Designing a nanobody against a sigma factor domain

A tryptophan near the end of the target chain offers a broad aromatic surface in a mostly helical site, where oily side chains lie among charged ones. The target is an RNA polymerase sigma factor 70 region 4 type 2 domain-containing protein from an unclassified Leifsonia, possibly just one domain of it. The binder is a nanobody, with binding loops CDR1, CDR2 and CDR3. Every structure and every shift in binding described here is computed, with nothing measured.

Target sequence: MDTVDKLTVRKAFATLPDRWRTVLWYSEVEGMGATEIAGKLDITPAAAAMLTYRARQGLRRAWHAAASD

Starting nanobody: QVQLVESGGGVVQPGRSLRLSCAASGSIFFISVMGWYRQAPGKQRELVASIRSGSGRTNYADSVKGRFTISRDNSKNTMYLQMNSLKPEDTAVYYCYAKESSLLKIVPGKSYDYWGQGTQVTVSS

Structure prediction before any mutation:
């Protein structure tokens, strides 16, 4: 993986809403599952799973926008 | 890329201590886990200890619990392994290890692991 791709991912991540950045950090950096994330965010595990899914899709969209630059 | 530079290995008598260091440099923003593996002659490489970059949560092999301590100084991007009460069984090449976040598996689609060159630790009378 080259440095340009990582810079693009960092830019894309930074454009996301705070709630999406937070849940992605818990899931992808801290390795938390939906139940643990739910406890951190005071929501249901189902809501945490859906939020994580939406955040991942948001990151993909943001990355494609930044990579087209 | 991520570069890992190890130091602190050597030859010591049983019951003594050593401290290993691993300095990380380069594109370290996405490193989510760092740790130490070891490989003794004729054996497979095994996890010794790991530490998560964000939470600082640690994990240890059963054989080293209570004797080894992993820590990290984020200001220096350096990880340490304090090895107390060393035994001949601890003799091995110790490798620094860094794992990229699974965030990179989402985009662009691949994450990497990085390894140091290894430092020899020999515990013998």
């Amino acid at each position: 993986m080259d440095t340009v791709d990582k810079l693009t991912v960092r830019k894309a991540f930074a454009t996301l809403p705070d709630r999406w950045r937070t849940v992605l950090w818990y899931s992808e950096v801290e390795g938390m599952g939906a139940t643990e994330i739910a406890g951190k965010l005071d929501i249901t595990p189902a809501a945490a799973a859906m939020l994580t899914y939406r955040a991942r899709q948001g990151l993909r969209r943001a990355w494609h926008a930044a990579a087209s630059d | 890329q991520v570069q890992l530079v190890e130091s602190g290995g050597g030859v010591v008598q049983p019951g003594r201590s050593l401290r290993l260091s691993c300095a990380a440099s380069g594109s370290i923003f996405f490193i989510s886990v760092m740790g130490w593996y070891r490989q003794a002659p004729g054996k497979q490489r095994e996890l010794v200890a790991s530490i998560r970059s964000g939470s600082g949560r640690t994990n240890y092999a059963d054989s080293v619990k209570g004797r080894f301590t992993i820590s990290r100084d984020n200001s220096k991007n350096t990880m340490y392994l304090q090895m107390n009460s060393l035994k001949p069984e601890d003799t091995a090449v110790y490798y620094c290890y860094a794992k990229e976040s699974s965030l990179l598996k989402i985009v662009p689609g691949k994450s990497y692991d990085y390894w140091g060159q290894g430092t020899q630790v020999t515990v013998s009378s």

Residues are numbered sequentially along each chain, without an antibody numbering scheme. At the start, the binder's CDR1 lies against the target's K6, V9, R10 and V29, while CDR2 meets V29, E30 and E36. CDR3 covers a mixed surface that includes the target's V9, F13, E28, L59 and that tryptophan, W63. Each trial makes changes to the parent sequence, meaning the best design so far, and is compared with it.

Q: What happens when F29W in CDR1 is combined with E100Q and S101L in CDR3?

A: The variant is much less likely to bind, by the model. In the parent, F29 rests against the target's R10, E100 forms a salt bridge with its K6, and S101 hydrogen-bonds to its E28 backbone. Glutamine lacks the charge and leucine the hydroxyl for those last two roles, but the variant cannot be placed reliably, and no single change can be blamed.

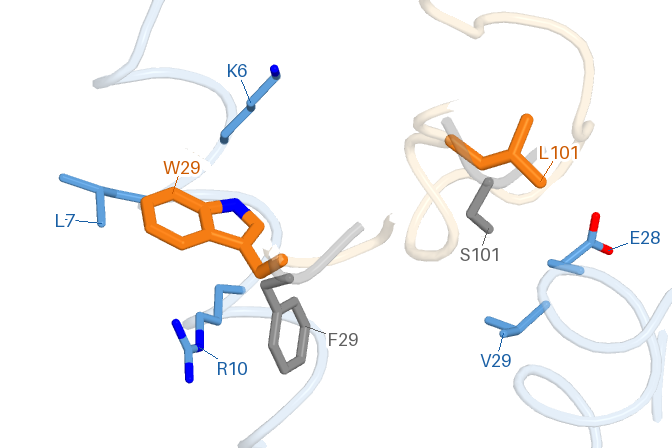
F29W and S101L laid onto the earlier design's pose near target K6, R10 and E28, with old side chains gray, new ones orange and target residues blue. Here and below, any dashes link polar atoms that lie close in one sampled model; some don't hold up in repeat predictions, and the text doesn't count them.

Q: How do F29V and F30M in CDR1 fare alongside I106V in CDR3?

A: They are predicted to diminish binding greatly, and the binding geometry becomes uncertain. The parent's two phenylalanines together cover the target's K6, V9 and R10, while I106 lies against its E28, R56, L59 and R60. All the replacements stay hydrophobic, so the combined loss of bulk and shape may be the trouble.

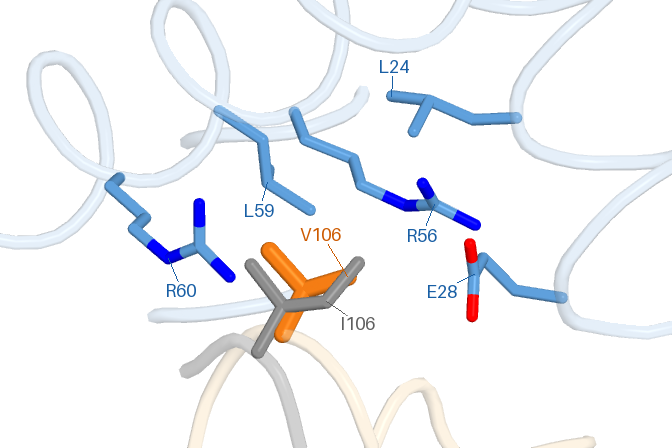
I106V beside target E28, R56, L59 and R60.

Q: What does R52N do in CDR2?

A: Predicted affinity is lower. Asparagine keeps arginine's hydrogen bond to the backbone of the target's V29 but no longer lies along its E30. The binder's nearby S55 also loses its hydrogen bonds to E30, which suggests that the long, positive arginine helps hold this loop against the acidic residue.

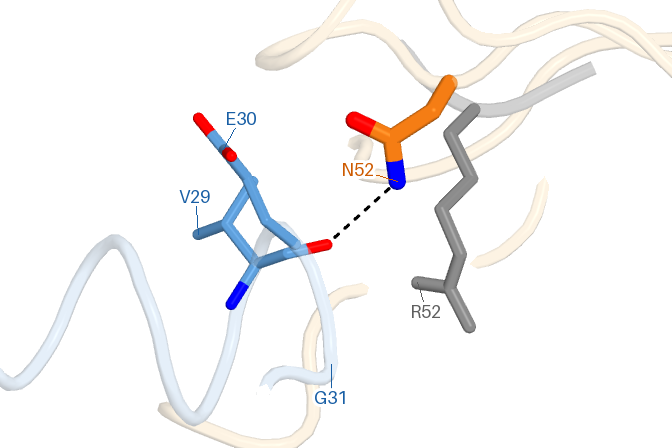
R52N near target V29, E30 and G31.

Q: What comes of S55H in CDR2 with L103I and L104F in CDR3?

A: This is a better predicted binder, and it becomes the parent sequence. H55 keeps serine's hydrogen bonding to the target's E30, adds a bond to K40 and touches M32. I103 meets the same target residues as leucine did, F13, E28 and L59, while F104 keeps the target's V9 and trades M1 for K6. The binder's F29 also gains the target's F13 and W25. This trial alone cannot divide the credit.

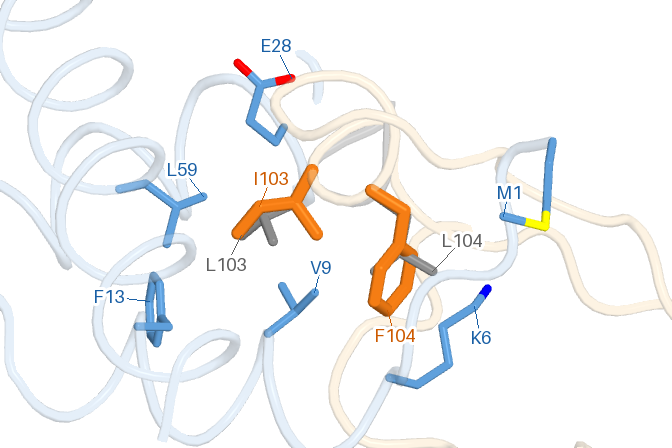
L103I and L104F among target M1, K6, V9, F13, E28 and L59.

Q: Suppose those positions now receive H55G, I103L and F104L?

A: Predicted affinity is far lower. Glycine has no side chain to offer the target's E30, M32 or K40, and it makes no lasting contact. Both leucines keep the partners of the residues they replace, yet the binder's F30 slips away from the target's F13 and W25. The cost could lie in either loop.

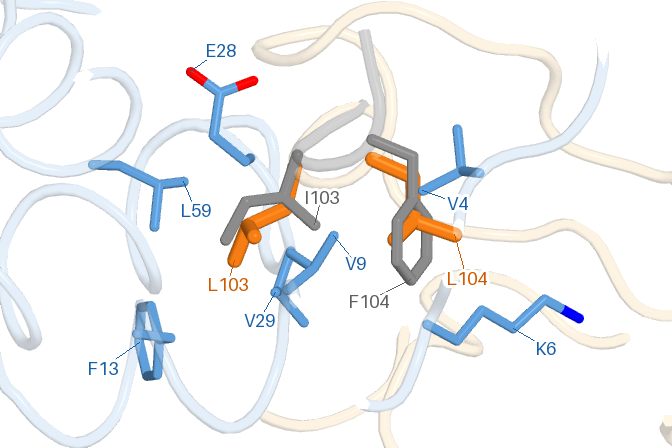
I103L and F104L near target K6, V9, F13, E28 and L59.

Q: What is the effect of F104L, G109P and K110E, all in CDR3?

A: By the model, the result is far less likely to bind, and it has no dependable placement. In the parent, F104 lies on the target's K6 and V9, G109 grazes its D2 and V4, and the K110 backbone hydrogen-bonds to its K6. Losing a ring, stiffening the loop and reversing a charge could each contribute.

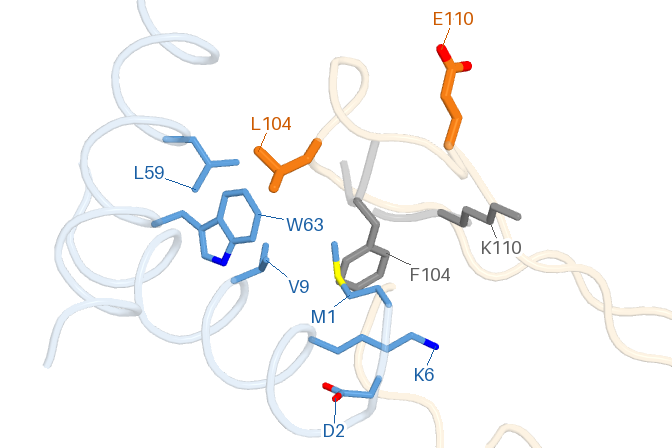
F104L and K110E near target D2, K6, V9 and W63.

Q: And what of I103L alone?

A: It makes a much poorer predicted binder. Leucine still touches the target's F13, E28 and L59, so its own contacts do not explain the drop. Elsewhere, the binder's F29 loses the target's F13, and F30 loses V9. Isoleucine branches closer to the backbone, and that shape may seat the neighbouring loops better.

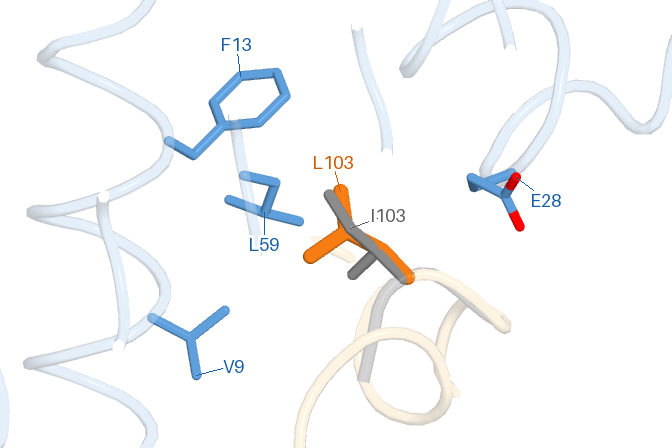
I103L among target V9, F13, E28 and L59.

Q: How does the design respond to F29D in CDR1?

A: The change is predicted to diminish binding. Aspartate forms a salt bridge with the target's R10 but gives up phenylalanine's contacts with F13 and W25. An exposed charge pair competes with water, and here it apparently cannot repay the loss of aromatic packing.

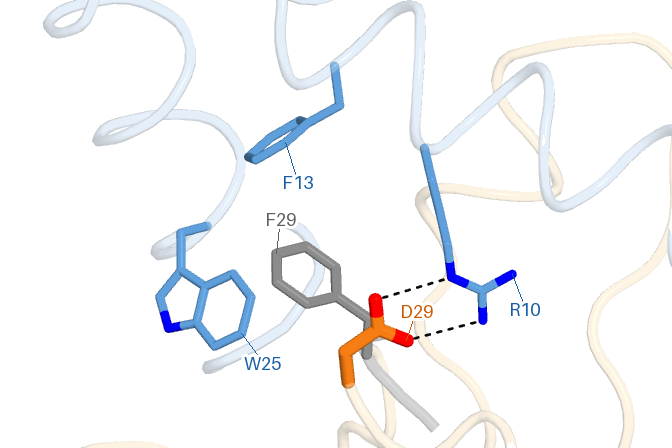
F29D beside target R10, F13 and W25.

Q: What follows from F29V, R57F and S102D, one in each loop?

A: Predicted affinity falls sharply, and the model finds no trustworthy arrangement. The parent's F29 covers the target's R10, F13 and W25, R57 pairs with its E36, and S102 hydrogen-bonds to its E28. Aspartate might repel E28, but the smaller side chain at 29 and the lost charge at 57 are also suspects.

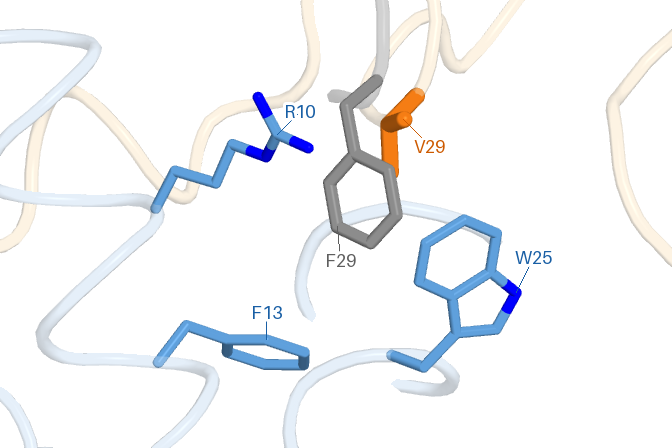
F29V beside target R10, F13 and W25.

Q: Where does G109Y in CDR3 leave the design?

A: It is much less likely to bind, by the model. Glycine only brushes the target's D2 and V4, whereas tyrosine hydrogen-bonds to the D5 backbone and lies against D5, K6, V9 and W63. These added contacts do not account for the outcome. The loop may need glycine's small size or its backbone freedom.

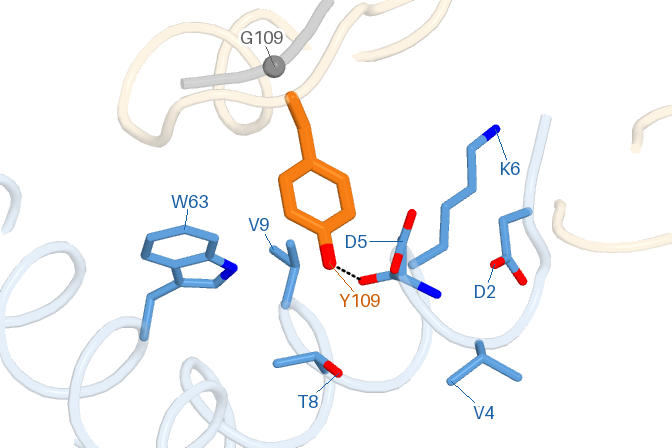
G109Y near target D2, V4, D5, K6, V9 and W63.

Q: How about G54L in CDR2 with S101N and V107T in CDR3?

A: The combination is a far poorer predicted binder, with its position on the target left in doubt. In the parent, G54 skims the target's E30, S101 touches its V29, and V107 sits against its V4 and W63. Crowding at 54 or 101, or a hydroxyl placed on an oily surface at 107, might be responsible.

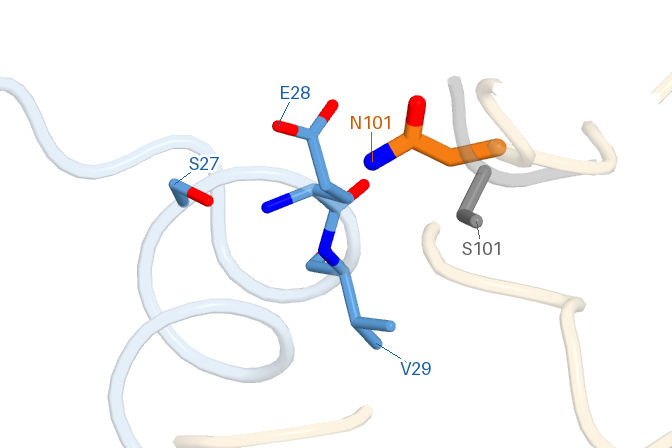
S101N laid onto the earlier design's pose near target S27, E28 and V29.

Q: What does S102N do by itself in CDR3?

A: Predicted affinity is about the same, and the parent stays. Serine hydrogen-bonds with the target's E28, including a link between the two backbones, while asparagine makes only a glancing contact. Those bonds seem to add little net benefit, perhaps because water can replace them.

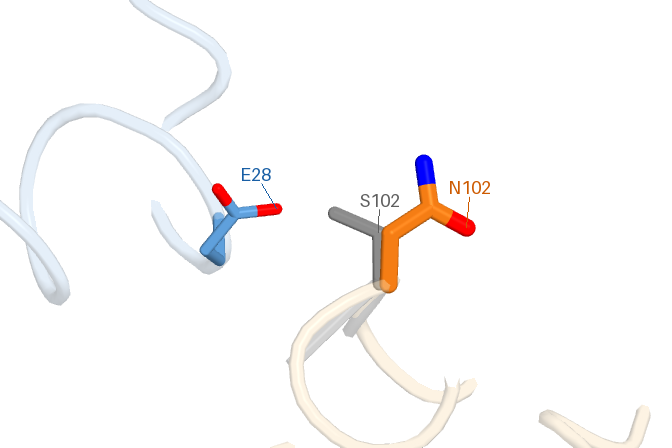
S102N beside target E28.

Q: What if consecutive CDR3 residues receive S102H, I103N and F104N?

A: The set is predicted to diminish binding severely, and no convincing complex emerges. Besides replacing the serine that bonds to the target's E28, it puts polar amides where I103 and F104 cover the target's F13, L59 and V9. Asparagine is probably ill suited to that greasy patch, though the changes are not separated here.

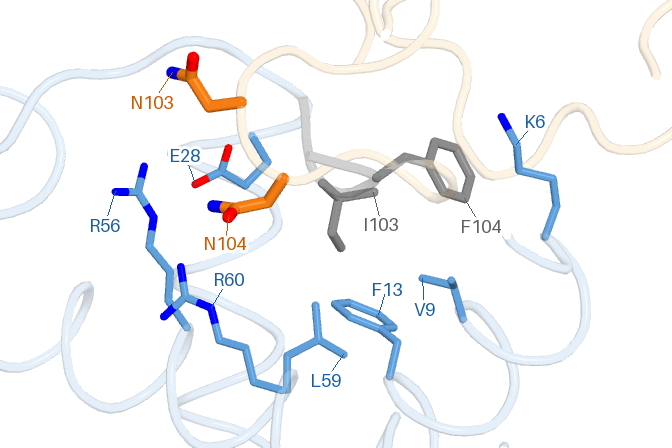
I103N and F104N laid onto the earlier design's pose near target K6, V9, F13, E28 and L59.

Q: How does R57L in CDR2 turn out?

A: The variant is about as likely to bind as the parent, by the model, and is not carried forward. Arginine's salt bridge with the target's E36 disappears, and leucine finds no regular partner. That charge pair appears to be dispensable.

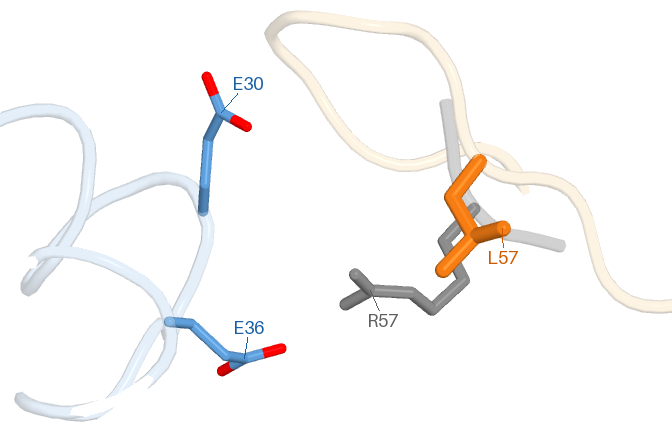
R57L near target E30 and E36.

Q: What does F104L do with no accompanying change?

A: Predicted affinity is much lower. Leucine still meets the target's K6 and V9, but the binder's F30 loses the target's F13 and W25, as it did when F104L came with H55G and I103L. The larger ring may both fill its own space and help position CDR1.

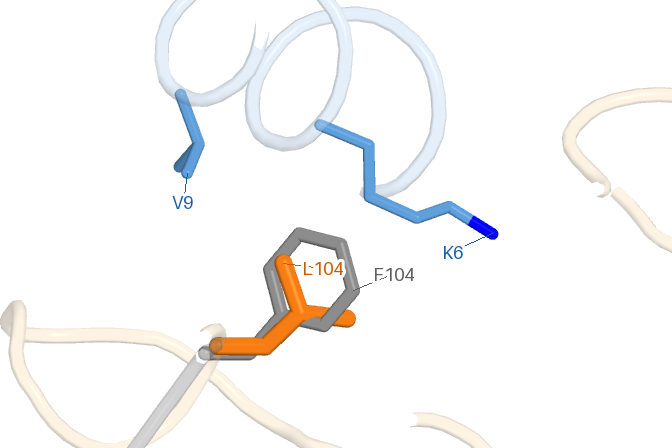
F104L beside target K6 and V9.

Q: What is the result of P108L in CDR3?

A: It is predicted to boost binding, and the variant becomes the parent sequence. Proline touches only the target's W63, while leucine keeps that contact and extends to D5 and V9. The binder's V107 also gains the target's V9, though it loses V4. A longer nonpolar side chain plausibly covers this surface more fully.

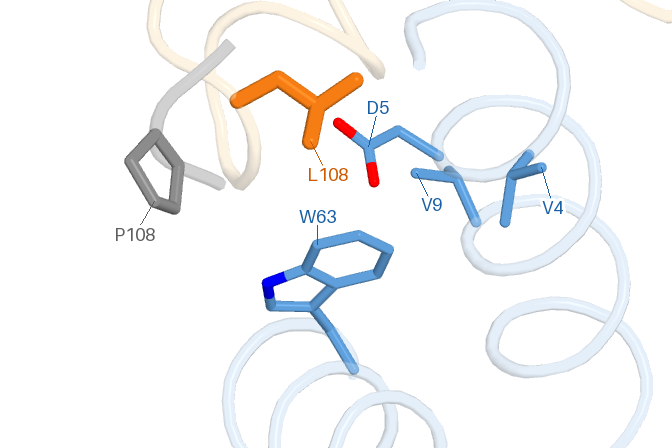
P108L among target V4, D5, V9 and W63.

Q: What happens with Y114N at the end of CDR3?

A: The design is more likely to bind, by the model, and takes over as the parent sequence. Tyrosine hydrogen-bonds to the target's K6, whereas asparagine has no persistent contact, and the binder's S27 loses its bond to K6 too. The contacts do not explain the gain, although a smaller residue might let the loop settle more comfortably.

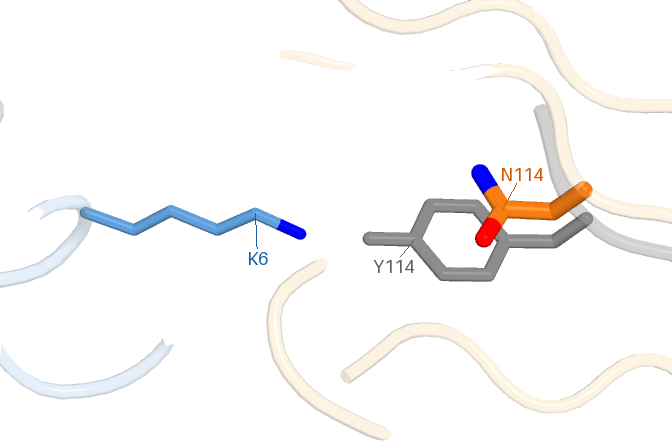
Y114N near target K6.

Q: How does F104H in CDR3 compare with this parent?

A: It is a poorer predicted binder. Histidine touches the target's K6 and V9 just as phenylalanine does, and nearby binder residues even gain contacts. Since leucine also falls short here, the position seems to favor a ring that is both large and nonpolar.

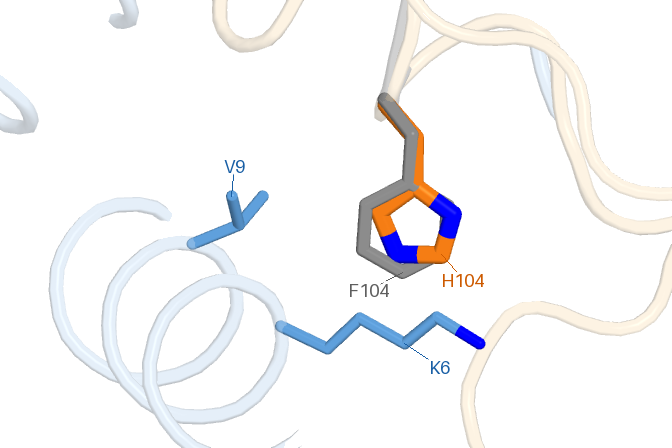
F104H beside target K6 and V9.

The best design overall carries S55H, L103I, L104F, P108L and Y114N. Its predicted affinity is far higher than that of the starting nanobody, and its interface is modelled with confidence.

Final nanobody: QVQLVESGGGVVQPGRSLRLSCAASGSIFFISVMGWYRQAPGKQRELVASIRSGHGRTNYADSVKGRFTISRDNSKNTMYLQMNSLKPEDTAVYYCYAKESSIFKIVLGKSYDNWGQGTQVTVSS

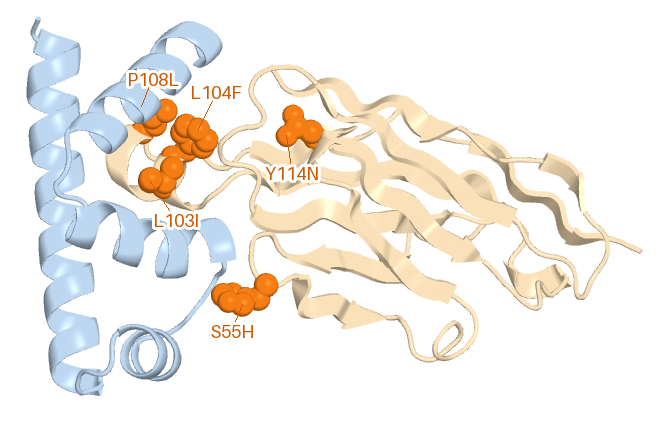
The whole final complex, with the target pale blue, the binder pale orange and side chains that differ from the start as orange spheres.

The predictions favor a binder that covers the target's hydrophobic surface with closely fitted side chains. In CDR3, that means isoleucine at 103 against the target's F13 and L59, phenylalanine at 104 against its K6 and V9, and leucine at 108 against its V9 and W63. The binder's I106 and V107 extend this cover toward the target's R60, though neither is tested alone. In CDR1, phenylalanines at 29 and 30 together lie on the target's R10, F13 and W25.

At the polar edge, the predictions favor arginine at binder position 52, beside the target's E30. Histidine at 55 reaches the target's E30 and K40, but its separate worth is unknown. Asparagine is preferred to tyrosine at 114, and the bonds made by the binder's R57 and S102 appear optional. The modelled results argue against leucine at 103 or 104, histidine at 104, aspartate at 29 and tyrosine in place of glycine at 109. On this target, they favor nonpolar side chains of the right shape over simply adding contacts or salt bridges.